The target was the RRM domain of human RNA exonuclease 5.

Target sequence: GSIYLSGVSETFKEQLLQEPRLFLGLEAVILPKDLKSGKQKKYCFLKFKSFGSAQQALNILTGKDWKLKGRHALTPRHLH

Starting nanobody, numbered sequentially along the chain: QVQLQESGGGLVQAGGSLRLSCAASEHSGNIYQVGWFRQAPGKEREFVAAIYIIKGKLYYADSVKGRFTISRDNAKRTQYLQMSSLKPEDTAVYYCAAQVKDDSYTPTEYKIYWGQGTQVTVSS

Computed backbone of the complex, before any changes:
Amino acid sequence: GSIYLSGVSETFKEQLLQEPRLFLGLEAVILPKDLKSGKQKKYCFLKFKSFGSAQQALNILTGKDWKLKGRHALTPRHLH
Amino acid sequence: QVQLQESGGGLVQAGGSLRLSCAASEHSGNIYQVGWFRQAPGKEREFVAAIYIIKGKLYYADSVKGRFTISRDNAKRTQYLQMSSLKPEDTAVYYCAAQVKDDSYTPTEYKIYWGQGTQVTVSS
């Protein structure tokens, strides 16, 4: 399962390493970039091994400690 | 696909030391972060230590600060966990992890890979 998150910082992918409840089920962090500027967007997608892991992560990340906005979502993916 | 192999686990008396190693396979790509986690029986896996490779920044769980040291040999693609002043509470399976940047797709993916674990047992 995958989730969409908005309001993420540039250091978000590093911060996830320190939260085992999120990191254990995590398969990938997907960080879109603005095509013109090359800068990281302020939203991302997280891929998890299961829907249950994704739901747990959504509860944690939208809760009082992280206060992000998010939802279940399909990940965008294009092979170059 | 990145493969990680841990070694160096074993049985040690309290107060003792061990050095764990984790080697990444050839063709492991662009490793962005590496870390160690541990899991004691009946408990959730917890963070131990990590290196954010680009900036060389080190992170430690409070429970291991001053006793454990994470390091990396970039030429060997190997990370280490030097454990000192070991306590029975440090008994766990220790897992190596790596976050690898994958530019094969747009948007970029930072994929997570795990080793299989190595047992550390600290007797009193």

All structures, and all gains, losses and neutral outcomes, were computed rather than measured.

The first step applied Y59->S/K111->Y to the starting nanobody, and predicted binding was greatly reduced. Y59 in CDR2 had grazed target Q18, while K111 in CDR3 had lain near the similarly charged target R77. The variant could not be placed reliably on the target, so neither mutation could be singled out. The starting design remained the running best.

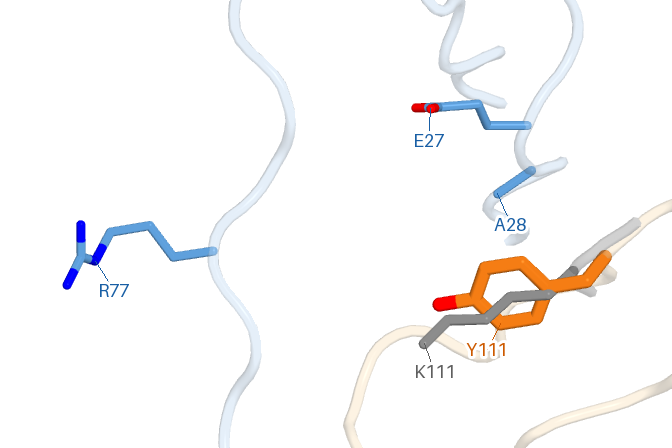
K111->Y is shown near target E27, A28 and R77, with the old side chain gray, the new one orange and target residues blue. Here and below, any dashes link polar atoms that lie close in one sampled model; only those that persist from model to model count as bonds in the text.

With E109->I in CDR3, predicted affinity fell. The glutamate had rested against target I30 and formed a salt bridge with target R77, whereas isoleucine lay against target L79. Nearby, binder T106 lost its hydrogen bonds to target H78 and H80, suggesting that the cost extended along the loop.

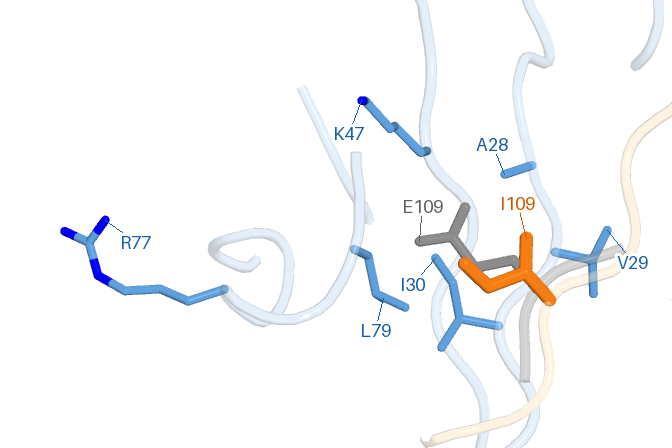
E109->I is shown with target I30, R77 and L79.

The next step, Y52->M/Y110->R, ranked far worse. In CDR2, Y52 had contacted and hydrogen-bonded to target E14. In CDR3, Y110 had lain against target K13 and L31 and paired its backbone with target V29. An arginine beside that lysine may have been unfavorable, but with two mutations and no dependable model of the complex, the cause stayed uncertain.

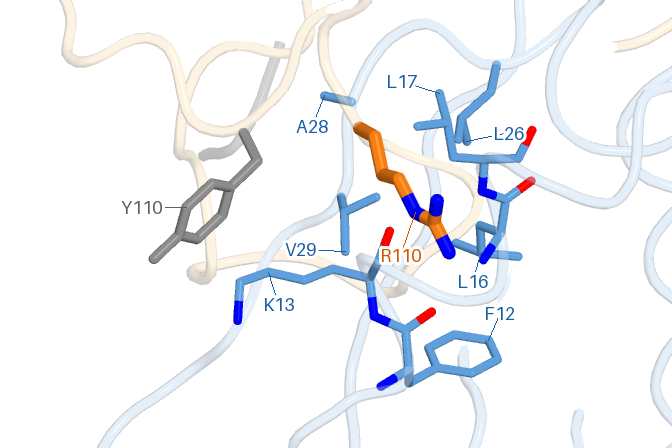
Y110->R is laid onto the earlier design's pose, near target K13, L17 and V29.

Predicted affinity fell sharply with Q33->K in CDR1. Glutamine had fitted against target E14 and L17. Lysine kept only the leucine contact and formed no salt bridge with the glutamate. Elsewhere, binder E109 lost its salt bridge to target R77, and binder W114 parted from target L24. A long, charged side chain apparently fitted poorly here, despite the opposite charge nearby.

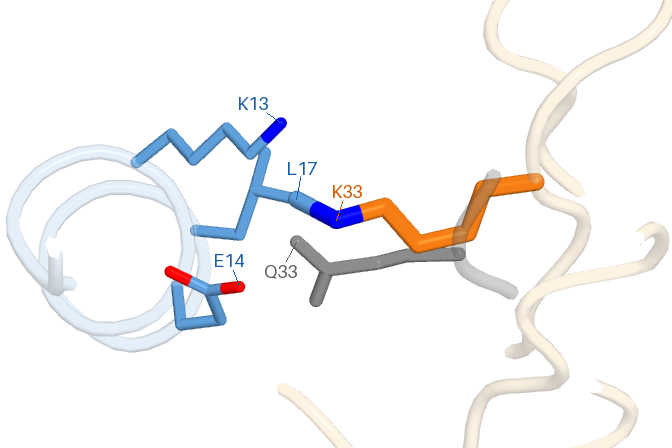
Q33->K is shown with target K13, E14 and L17.

Y52->K left predicted binding essentially unchanged. The lysine stayed against target E14, exchanging the tyrosine's hydrogen bond for a salt bridge, and binder Y32 gained a hydrogen bond to the same glutamate. One polar interaction seemed to stand in for another, and the starting design was kept.

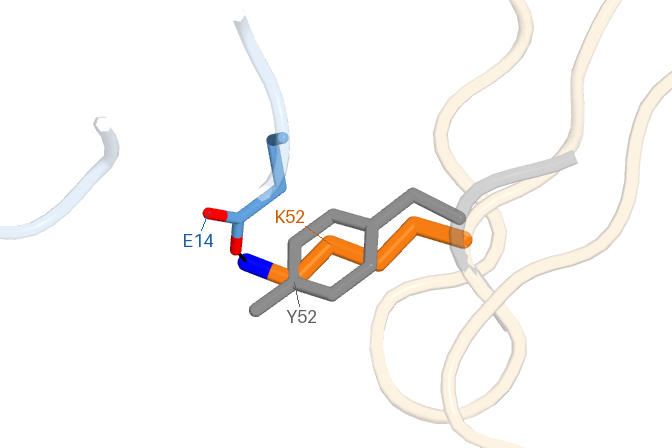
Y52->K is shown beside target E14.

P107->A in CDR3 improved predicted binding. Proline had nestled against target I30, P32 and P76, whereas alanine only skimmed the surface. However, the surrounding loop now engaged target K33: binder D103 formed a salt bridge with it, the backbone of binder S104 hydrogen-bonded to it, and the positive charge of binder K101 was no longer close by. Removing the rigid ring probably let the loop settle more favorably. This variant became the running best.

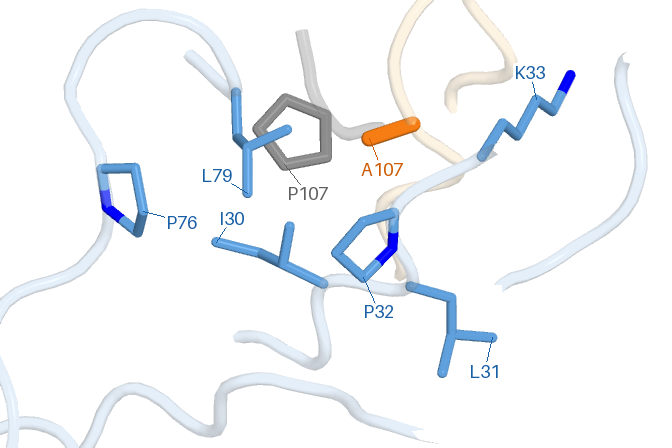
P107->A is shown with target I30, P32, K33 and P76.

On that background, S104->A ranked about the same and was not retained. Both residues hydrogen-bonded to target K33 through their backbone, so the serine hydroxyl appeared dispensable.

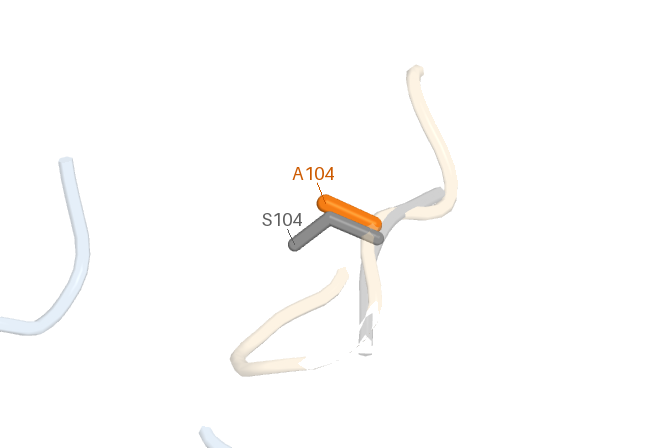
S104->A is shown with no target residue close enough to be drawn.

Predicted binding was reduced by A107->I/Y110->W. Isoleucine pressed against target I30 and L79, and tryptophan kept the tyrosine's contacts while adding packing against target V29. Yet hydrogen bonds from binder Y32 to target E14 and from binder Q99 to the backbone of target K13 disappeared. The added bulk may have shifted the fit, although the two mutations were not separated.

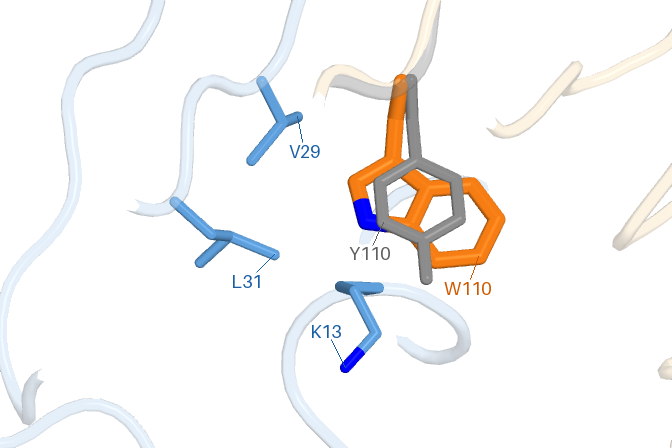
Y110->W is shown with target K13, V29 and L31.

Predicted affinity held steady after Y59->F. Either ring lay against target Q18, suggesting that the hydroxyl mattered little. Contacts elsewhere were both gained and lost, and the running best kept its tyrosine.

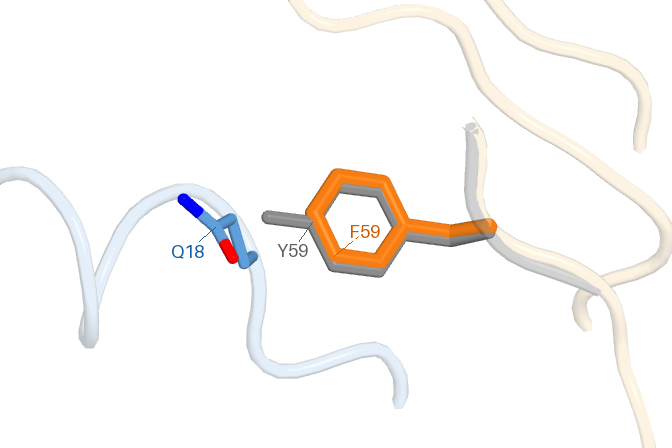
Y59->F is shown beside target Q18, with the old binder laid onto the new pose.

The K111->M step ranked worse. Lysine had only brushed target E27 and A28, while methionine settled against that alanine, and binder Y59 replaced Y32 as a hydrogen-bond partner of target E14. Losing a positive charge near the acidic target E27 may have mattered, but the contacts gave no clear explanation.

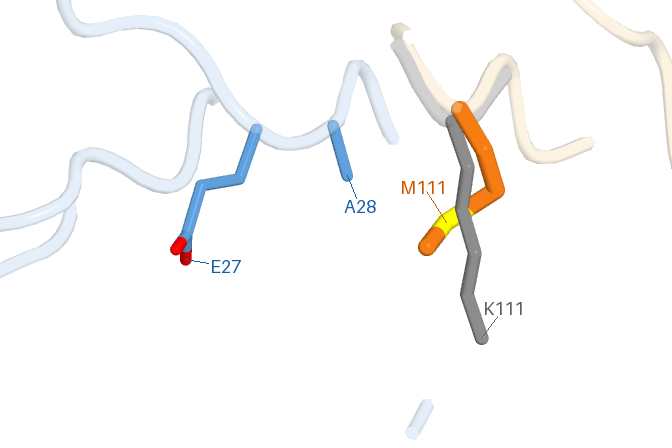
K111->M is shown with target E27 and A28.

With Q99->M/T106->E in CDR3, predicted affinity rose. Binder position 99 gave up a hydrogen bond to the backbone of target K13 and instead met target F23, a natural partner for the flexible, nonpolar methionine. Binder position 106 kept its backbone pairing with target K33 but lost contact with target L35. Better hydrophobic packing was a plausible cause, though neither mutation was tested alone. Both joined P107->A in the running best.

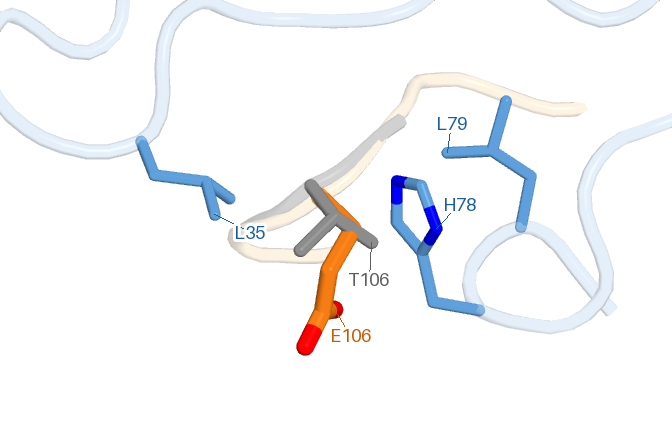
T106->E is shown with target L35, H78 and L79.

Q33->A came next and ranked better. Glutamine had hydrogen-bonded to the backbone of target K13 and leaned on target E14 and L17, whereas alanine scarcely reached the leucine. In exchange, binder Y32 regained its hydrogen bond to target E14, and binder Y52 bonded to the backbone of target E14 and L17. Together with the lysine result, this suggested that a small residue here let its neighbors fit more closely. The mutation was carried forward.

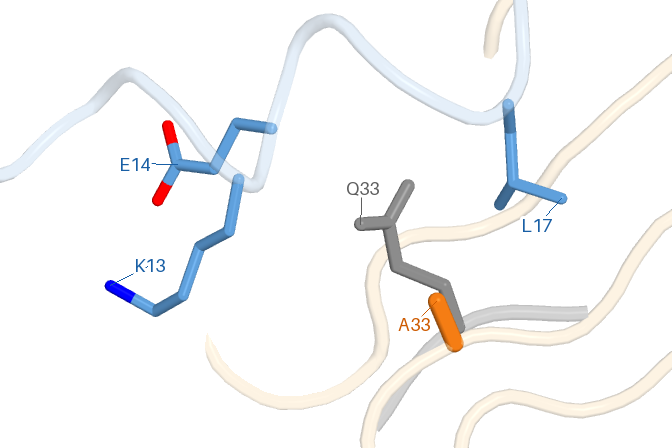
Q33->A is shown with target K13, E14 and L17.

Y110->G greatly reduced predicted binding. Glycine preserved the backbone hydrogen bond with target V29 but lost the ring's packing against target K13, V29 and L31. The binder's framework residues F37 and F47 also lost contact with target L17. Backbone pairing alone seemed insufficient without a large side chain covering this surface, and glycine's flexibility may have added to the cost.

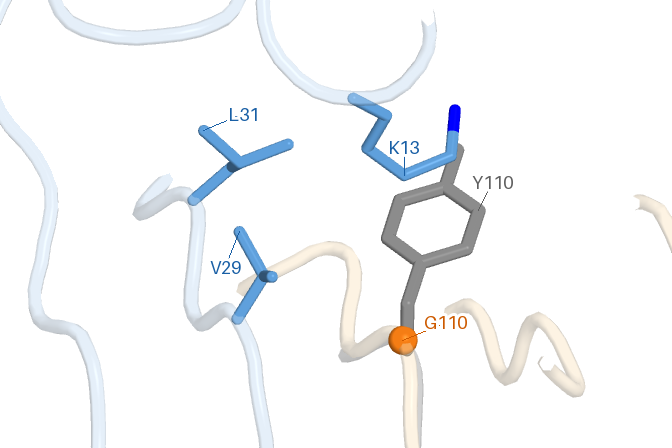
Y110->G is shown with target K13, V29 and L31.

After Y59->I, predicted binding was about the same, and the running best stood. Isoleucine contacted target Q18 as tyrosine and phenylalanine had, implying that this position did not need an aromatic ring.

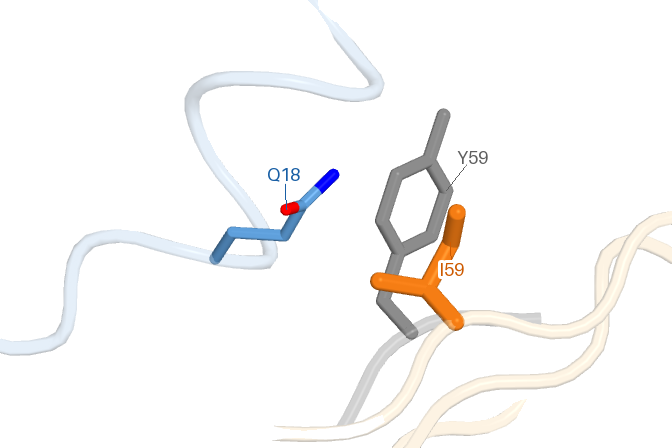
Y59->I is shown beside target Q18.

Predicted affinity fell with A50->K/E109->W. In CDR2, lysine kept the alanine's contact with target L17 and added hydrogen bonds to target Q18 and the backbone of target E14. Tryptophan kept the glutamate's contacts with target A28 and I30 and also reached target H78. However, binder F37 and F47 parted from target L17, and binder F47 from target P20. The new contacts may not have repaid the lost framework packing, though the responsible mutation was not isolated.

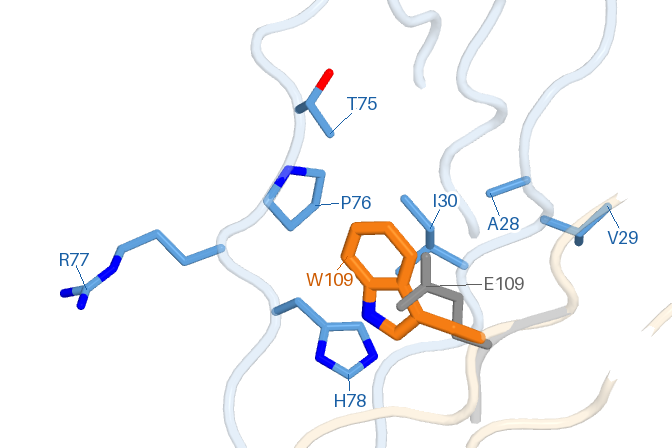
E109->W is shown with target A28, I30 and H78.

The pair Y32->H/I112->M ranked far worse. In CDR1, histidine stayed against target K13 but lacked the tyrosine's hydrogen bond to target E14. In CDR3, methionine retained contact with target F23 and L26 and the backbone bond to target E27, but lost the isoleucine's packing against that glutamate. Binder Y52 also lost hydrogen bonds to target L17 and Q18. Either the shorter ring or the loss of a branched side chain could have loosened the fit.

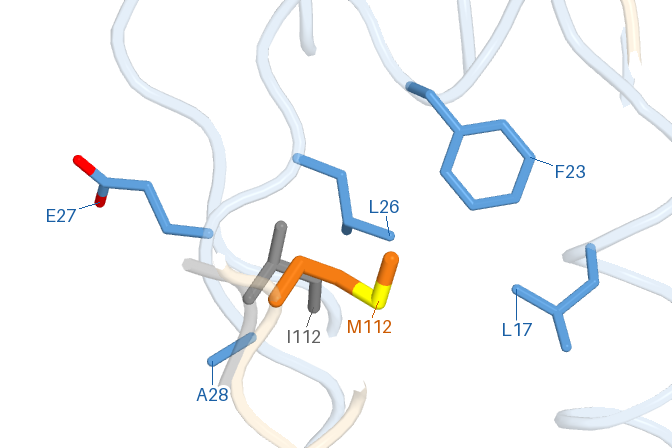
I112->M is shown with target F23, L26 and E27.

The best design overall carried Q33->A/Q99->M/T106->E/P107->A. It ranked far better than the start, and its interface was predicted with confidence.

Final sequence: QVQLQESGGGLVQAGGSLRLSCAASEHSGNIYAVGWFRQAPGKEREFVAAIYIIKGKLYYADSVKGRFTISRDNAKRTQYLQMSSLKPEDTAVYYCAAMVKDDSYEATEYKIYWGQGTQVTVSS

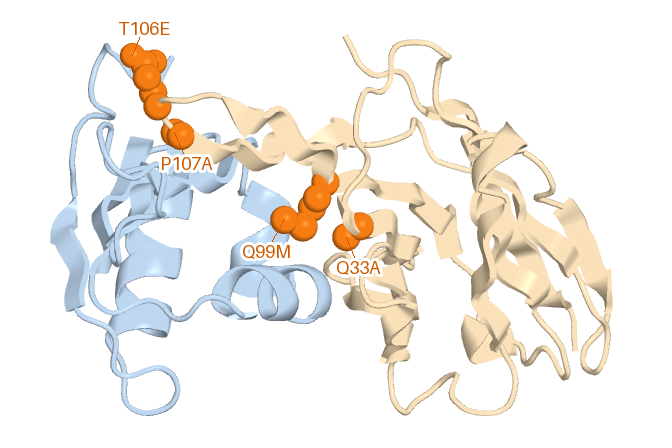
The final complex is shown with the target pale blue, the binder pale orange and the side chains that differ from the start as orange spheres.

The predictions favored a binder that covered target L17, F23 and L24 with nonpolar side chains, supplied by framework F37, F47 and W114 together with A50, A97, M99 and I112. In CDR3, binder E106, T108, Y110 and I112 paired their backbones with target K33, L31, V29 and E27, respectively, and the ring of Y110 appeared especially important. Polar partners completed the interface, with binder Y32, Y52 and K55 meeting target E14 and binder D103 meeting target K33.

Within the binder, the predictions preferred alanine at 33 and 107, methionine at 99 in combination with glutamate at 106, and the original charged residues at 109 and 111. They tolerated lysine at 52, phenylalanine or isoleucine at 59, and alanine at 104. They argued against lysine at 33, removing the ring at 110, combining histidine at 32 with methionine at 112, and adding bulk that gained local contacts while disturbing those elsewhere.